User: The target is an OmpH family outer membrane protein from Gammaproteobacteria, possibly a single domain: MVFSNGVMAEVKIGYVNFGKLMEQSKQGESVRKSLEAEFRGRDQELSVSRDAILKLEEKLKNDGSIMSEANRVKLERDILSKKRDHNRQRDEYREDINIRRNEEVASLQKKVYEVIKQYSEKNQFDLVLTQPVLYASPTVEITDQVLAELNSAN

The starting design is a 70-residue minibinder: DRRRRFILNFIEELASRTGNPVAYFHYYLAYKMFEDRARDENIDGDLSDDEKISSFESYLEDNDLDLEQV

The predicted pose of the binder on its target:
């Protein structure tokens, strides 16, 4: 019987956890830090704005009955104006960070895909899978090897 | 750290519901921004893991981050 010597086709299959590659790579760390730095000032401005409104609302609650009507109306108008500005800033922040996150993730996904492809071709993988799968054994897991490639890139 | 792994497992569960392999990183980035805000507002230290998850879910809703519908 000569069937035991290489008649069985061997398909070299790899599995990558794409999310882990993005999170734990130096390029993913760079995206995270870049987005945090880009939006930190606006996030702080929103916090200051909220606190200023809360302070004025507390003043109205505590002092409103002993203020002149002119001063109370002025305070109420100031609170409404600050709330409108706050809500606008919050809505703009939300829209902007969603756009920027989507852009950065799409760009990183492309870079990670190219590294997976190059690694797979070099190591003669026939198929590389990612989520969702029900199960991948340690023998097909190449996430850490691809991560090392990502972290060694300039 | 057990707390970090608990949260990351939750994020992984969220991402798995989407069928999108990059959704994990979207949720991870959102969580890091939420974590920074919670720390800056001085509310991070006393929350249980379940309270952090509930607060993070509210953060996701407030920021219109719902990848399950895509």
């Amino acid at each position: 019987m000569v069937f035991s010597n290489g008649v069985m086709a061997e398909v070299k299959i790899g599995y990558v956890n794409f999310g882990k590659l993005m999170e734990q790579s130096k390029q993913g760390e760079s995206v995270r830090k870049s987005l945090e730095a880009e939006f930190r000032g606006r996030d702080q401005e929103l916090s200051v704005s909220r606190d200023a409104i809360l302070k004025l609302e507390e003043k109205l609650k505590n002092d409103g009955s002993i203020m002149s009507e002119a001063n109370r109306v002025k305070l109420e108008r100031d609170i409404l104006s600050k709330k409108r500005d706050h809500n606008r800033q919050r809505d703009e922040y939300r829209e902007d960070i969603n756009i920027r996150r989507n852009e950065e993730v799409a760009s990183l996904q492309k870079k990670v895909y190219e590294v997976i492809k190059q690694y797979s071709e070099k190591n003669q993988f026939d198929l590389v899978l990612t989520q969702p799968v029900l199960y991948a054994s340690p023998t097909v897991e190449i996430t850490d090897q691809v991560l090392a490639e990502l972290n060694s890139a300039n | 750290d057990r707390r970090r792994r608990f949260i990351l497992n939750f994020i992984e569960e969220l991402a798995s519901r989407t069928g999108n392999p990059v959704a994990y990183f979207h949720y991870y980035l959102a969580y890091k921004m939420f974590e920074d805000r919670a720390r800056d507002e001085n509310i991070d230290g006393d929350l249980s893991d379940d309270e952090k998850i509930s607060s993070f879910e509210s953060y996701l809703e407030d920021n219109d981050l719902d990848l399950e519908q895509v």

Where does it sit?

Reply: Its second helix lies along a mostly helical target surface, from hydrophobic F18, M22, V31, V105 and L108 toward charged E36, D43 and R50. Its third helix and the following loop meet target R94, N98 and R101. All structures and binding outcomes here are computed, not measured.

User: The first candidate mutates the binder with V22→A/L29→I/K32→V/L65→N. V22 touches target F18, M22 and Q109, L29 touches target V31, R32 and R101, K32 meets target R32, and L65 meets target R101. What happens?

Reply: It is predicted to bind far more weakly, with no reliable pose. Four packing residues change together, so the cause is unclear.

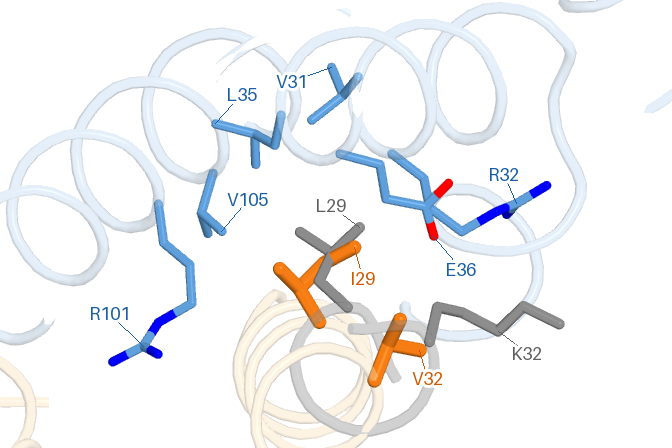
L29→I/K32→V near target V31, R32 and R101, with old side chains gray, new ones orange and target residues blue. Each close-up shows one of several predicted models, with close polar atoms joined by dashes; the text follows the consensus of the predictions, so the two can differ.

User: What about L8→Q/L29→F/D62→E/D64→N? Besides L29's packing, L8 grazes target E23, while D62 makes a backbone hydrogen bond and D64 a salt bridge with target R94.

Reply: A large predicted loss follows, and the model cannot place the binder with confidence. Phenylalanine may crowd the space leucine fills, and asparagine lacks the charge for a salt bridge.

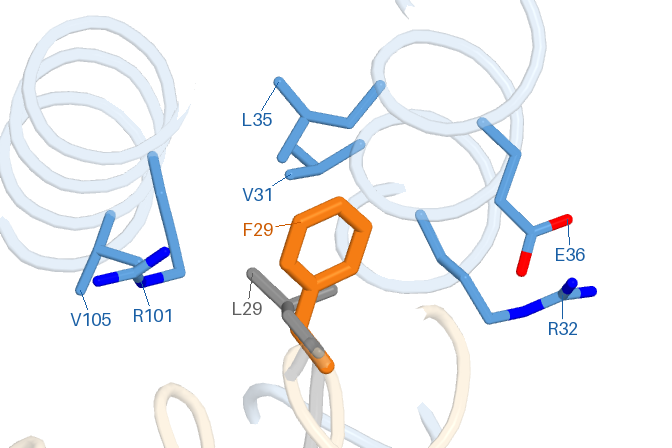
L29→F overlaid near target V31, R32 and R101.

User: And E12→I/G19→A/V22→T/F25→M? E12 brushes target N17 and Q131, and G19 target P132. V22 and F25 share the hydrophobic patch, where F25 touches target M22, E23, G28, V31, V105 and L108.

Reply: This is expected to reduce affinity sharply, leaving no dependable pose. A polar threonine and the loss of an aromatic ring may both suit that patch poorly.

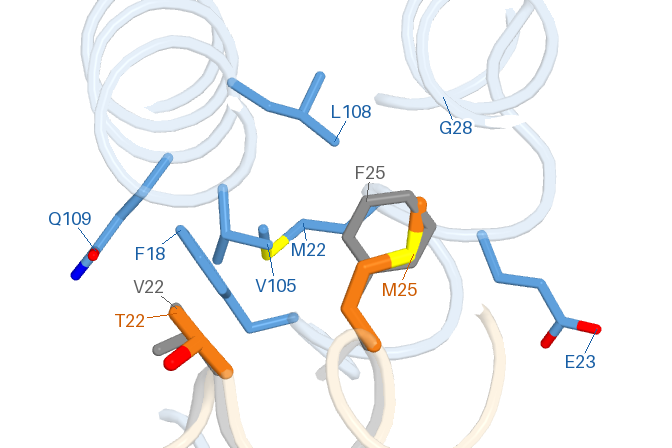
F25→M/V22→T beside target F18, M22, V105 and L108.

User: Next is R17→Q/V22→A/D36→L/D62→E. R17 has no steady contact, V22 sits on the patch, D36 lies close to target E36, and D62 bonds to target R94.

Reply: This one is predicted to bind more tightly and becomes the current lead, with all four mutations carried forward. L36 packs against target E36 and R40, E62 keeps the backbone bond, and A22 makes only light contact. Binder M33 also reaches target F39. Replacing repulsion between two acids with packing is a plausible reason, though D36→L is not isolated.

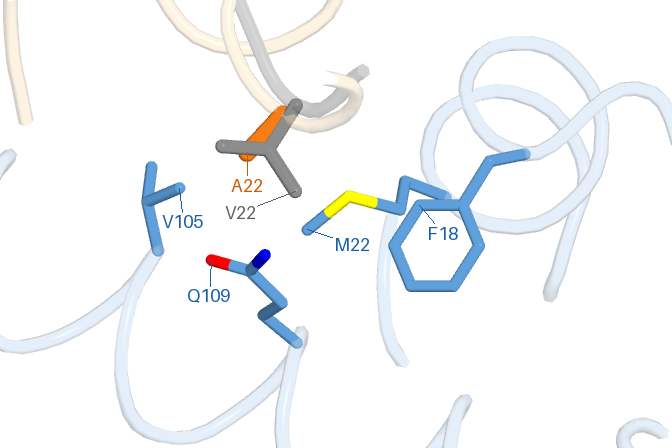
V22→A among target F18, M22, V105 and Q109.

User: From there, how does L8→V/F25→M/E41→H/E62→D fare? L8 has no steady contact, F25 fills the patch, E41 hydrogen-bonds to target S47, and E62 to target R94.

Reply: It is predicted to bind worse than the current lead. H41 and D62 keep those bonds, but binder M25 misses target V31. Methionine probably covers the patch less fully than phenylalanine.

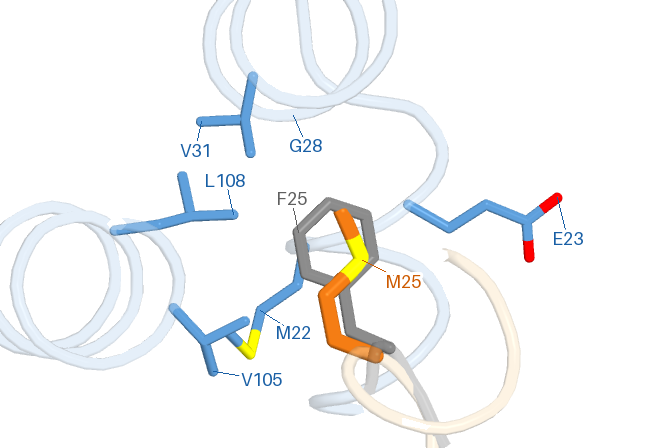
F25→M among target M22, V31, V105 and L108.

User: What of R4→E/D66→N/Q69→N? R4 grazes target E23, and the two loop residues have no lasting contact.

Reply: The set is expected to enhance affinity, and all three mutations join the current lead. None of the new residues steadily touches the target. Elsewhere, binder Y28 packs against target R32 and binder E41 forms a salt bridge with target R50, but the contacts don't explain how the mutations cause this.

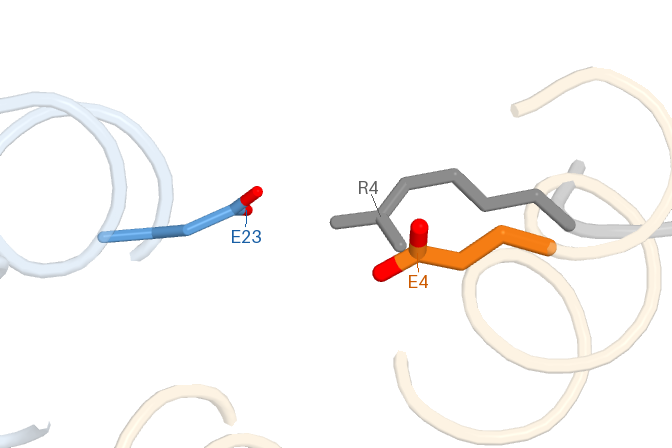
R4→E and target E23.

User: Now N9→S/R39→E/N63→G. Only N63 has a steady contact, a backbone hydrogen bond with target N98.

Reply: It is predicted to impair binding severely, and no clear pose emerges. Glycine can still make backbone bonds, but its flexibility may loosen the binder's third helix. The charge reversal at 39 could also matter.

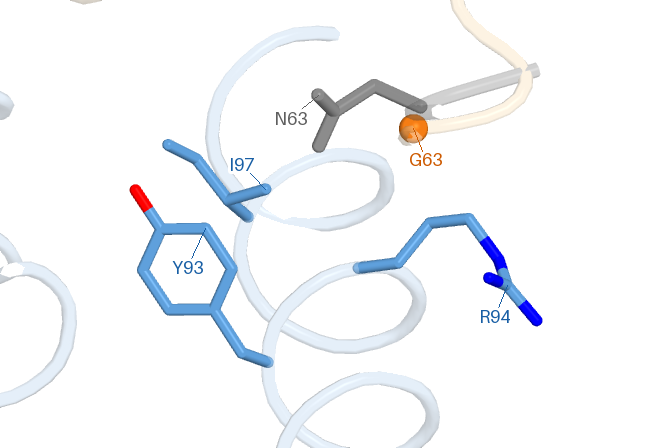
N63→G overlaid near target Y93, R94 and I97.

User: How about R37→P/Y59→Q/D64→L/L65→E? R37 and D64 form salt bridges with target D43 and R94 respectively, Y59 brushes target Y93, and L65 rests on target R101.

Reply: The result is a large predicted loss. The pose shifts, P37, L64 and E65 have no steady contact, and Q59 only grazes target R94. Losing both salt bridges probably hurts, and proline may distort the main binding helix.

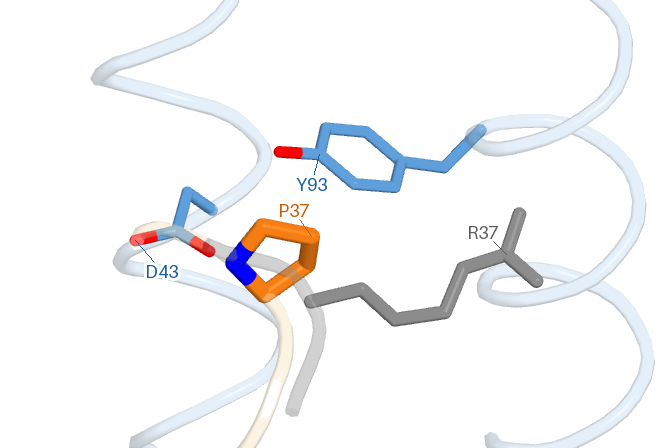
R37→P overlaid near target D43 and Y93.

User: And N20→S/H26→W/L65→Y? N20 skims target Q109, H26 packs against target N102 and V105, and L65 against target R101.

Reply: This candidate is predicted to bind more weakly. W26 touches target R101 and V105 and hydrogen-bonds to target N102. However, S20 loses contact, Y65 gives up target R101 and merely brushes N98, and binder M33 leaves target F39. The larger rings may disturb more packing than they add.

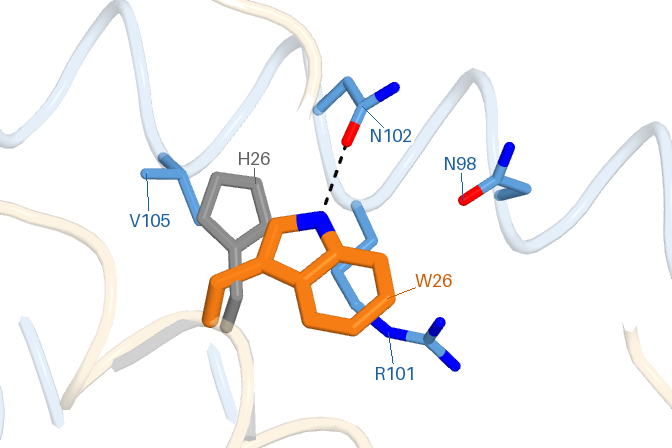
H26→W beside target R101, N102 and V105.

User: Consider L8→V/L29→V/L36→Y. L8 grazes target E23, L29 lies against target V31, R32 and R101, and L36 against target E36 and R40.

Reply: It is predicted to bind much worse, in a shifted pose. V29 now meets target F39, I97 and R101, Y36 reaches target L46, H86 and R90, and binder Y24 loses target G19 and E23. The leucines' size and shape may help hold the helix in register.

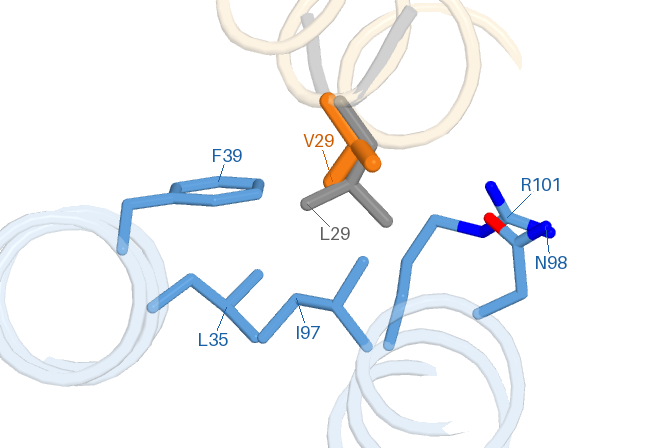
L29→V overlaid near target F39, I97 and R101.

User: What happens with L29→R/L36→E/R37→E/L65→P? These replace three packing leucines and the arginine paired with target D43.

Reply: Affinity is expected to fall steeply, with no trustworthy pose. On the lead's geometry, the new arginine would face target R32 and R101, and the glutamates target E36 and D43, so repulsion is a likely contributor.

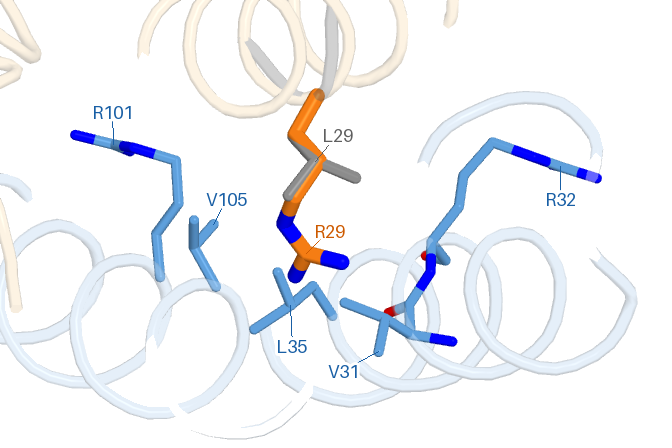
L29→R overlaid near target V31, R32 and R101.

User: Then H26→F/R37→K/E41→N? H26 touches target N102 and V105, R37 pairs with target D43, and E41 bonds to target S47 and R50.

Reply: The predicted loss is large. F26 packs only against target R101, K37 meets target F39 instead of D43, and N41 hardly reaches target R50. Binder D40 also loses its salt bridge with target R40. Positive charge alone seems insufficient at 37, where arginine offers a longer, broader bonding group.

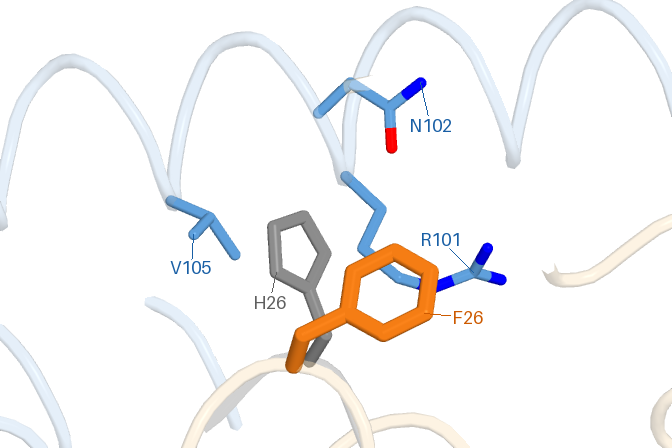
H26→F beside target R101, N102 and V105.

User: How does Y24→N/R37→H/E41→D/N63→Q compare? Y24 packs against target G19 and E23 and hydrogen-bonds to the latter. R37 and E41 hold their salt bridges, and N63 bonds to target N98.

Reply: It is predicted to bind worse, although much survives. N24, D41 and Q63 keep their polar links, and H37 hydrogen-bonds to target D43. The missing tyrosine packing and salt bridge at 37 are plausible costs.

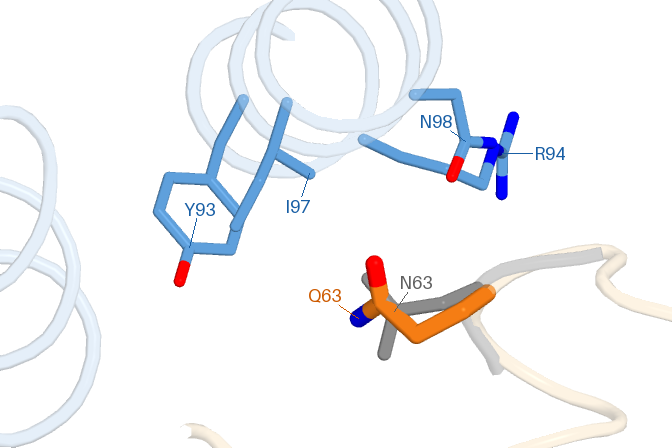
N63→Q near target R94, I97 and N98.

User: And L29→R/R37→E/L65→F? Both leucines touch target R101, and R37 pairs with target D43.

Reply: These mutations are expected to reduce affinity, and the binder adopts a different pose. R29 packs against target I97 and R101 and hydrogen-bonds to N98, but sits near R101's like charge. E37 and F65 find no steady partner. Mismatched charges may disfavor the original arrangement.

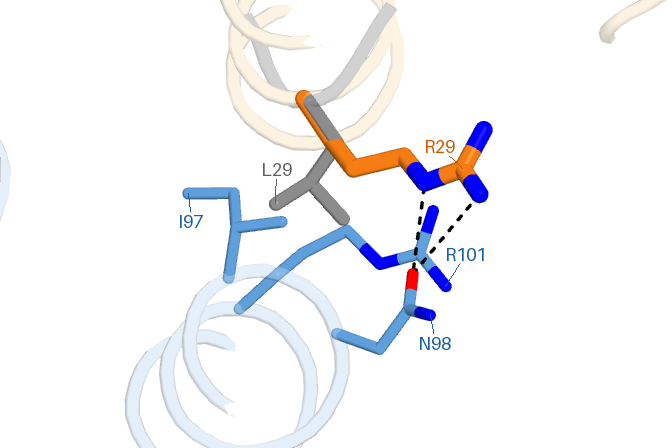
L29→R overlaid near target I97, N98 and R101.

User: What about F25→I/L29→E/D40→N/E62→S? F25 and L29 both touch target V31, D40 bonds to target R40 and Q44, and E62 contacts target R90 and R94.

Reply: Binding is predicted to be far weaker, and the pose is unresolved. Glutamate at 29 might suit the nearby target arginines, but it sacrifices hydrophobic packing, as may the smaller residue at 25. Neutral N40 cannot keep the salt bridge.

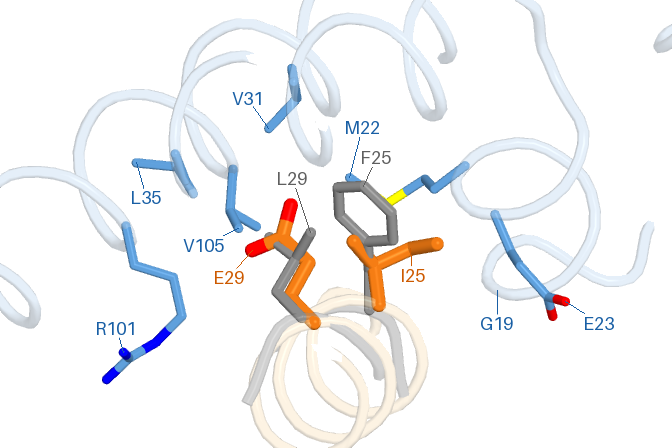
F25→I/L29→E overlaid near target M22, V31, R101 and V105.

User: And H26→E/L36→P/R37→F/D64→E? H26 touches target N102 and V105, L36 touches target E36 and R40, and R37 and D64 pair with target D43 and R94.

Reply: This is predicted to impair binding greatly. In a shifted pose, E26 keeps only target V105, P36 meets target D43, F37 moves to target R90, Y93 and R94, and E64 loses contact. Proline may bend the helix, and both salt bridges are gone.

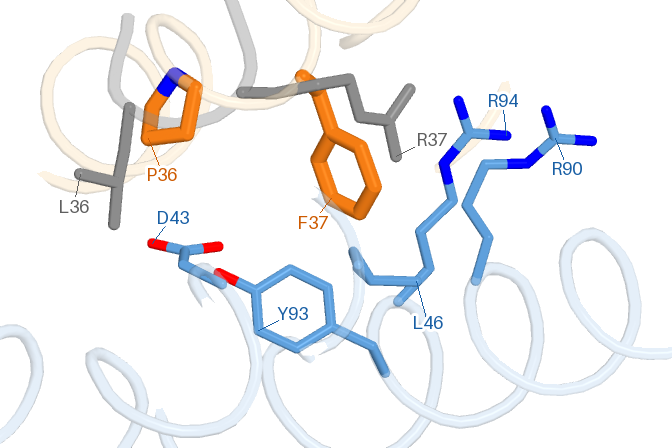
R37→F/L36→P overlaid near target D43, Y93 and R94.

User: Which design is best overall, and what does this target want?

Reply: The best carries R4→E/R17→Q/V22→A/D36→L/D62→E/D66→N/Q69→N and is predicted to bind better than the start, with a confidently modelled interface: DRRERFILNFIEELASQTGNPAAYFHYYLAYKMFELRARDENIDGDLSDDEKISSFESYLEENDLNLENV

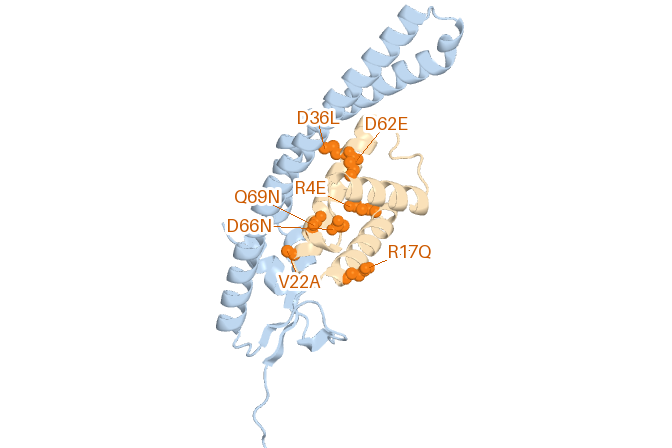
The final complex, with the target pale blue, the binder pale orange and side chains that differ from the start as orange spheres.

Every candidate combines mutations, so single-position preferences are inferences. The predictions favor an intact second helix with aromatic Y24 against target G19 and E23, F25 covering the hydrophobic patch, and H26 beside target N102 and V105. Alanine is tolerated at 22. Leucine is favored at 29, against target V31, R32 and R101, and at 36, where an acid would face target E36.

Farther along, they favor complementary charges: binder R37 with target D43, binder D40 with target R40, and binder E41 with target R50. Binder E62, N63, D64 and L65 add backbone bonds, a salt bridge and packing along target R94, N98 and R101. The predictions argue against prolines in the binding helix, glycine at 63, like charges facing each other, and replacing F25, L29, R37 or D64, even with similar side chains.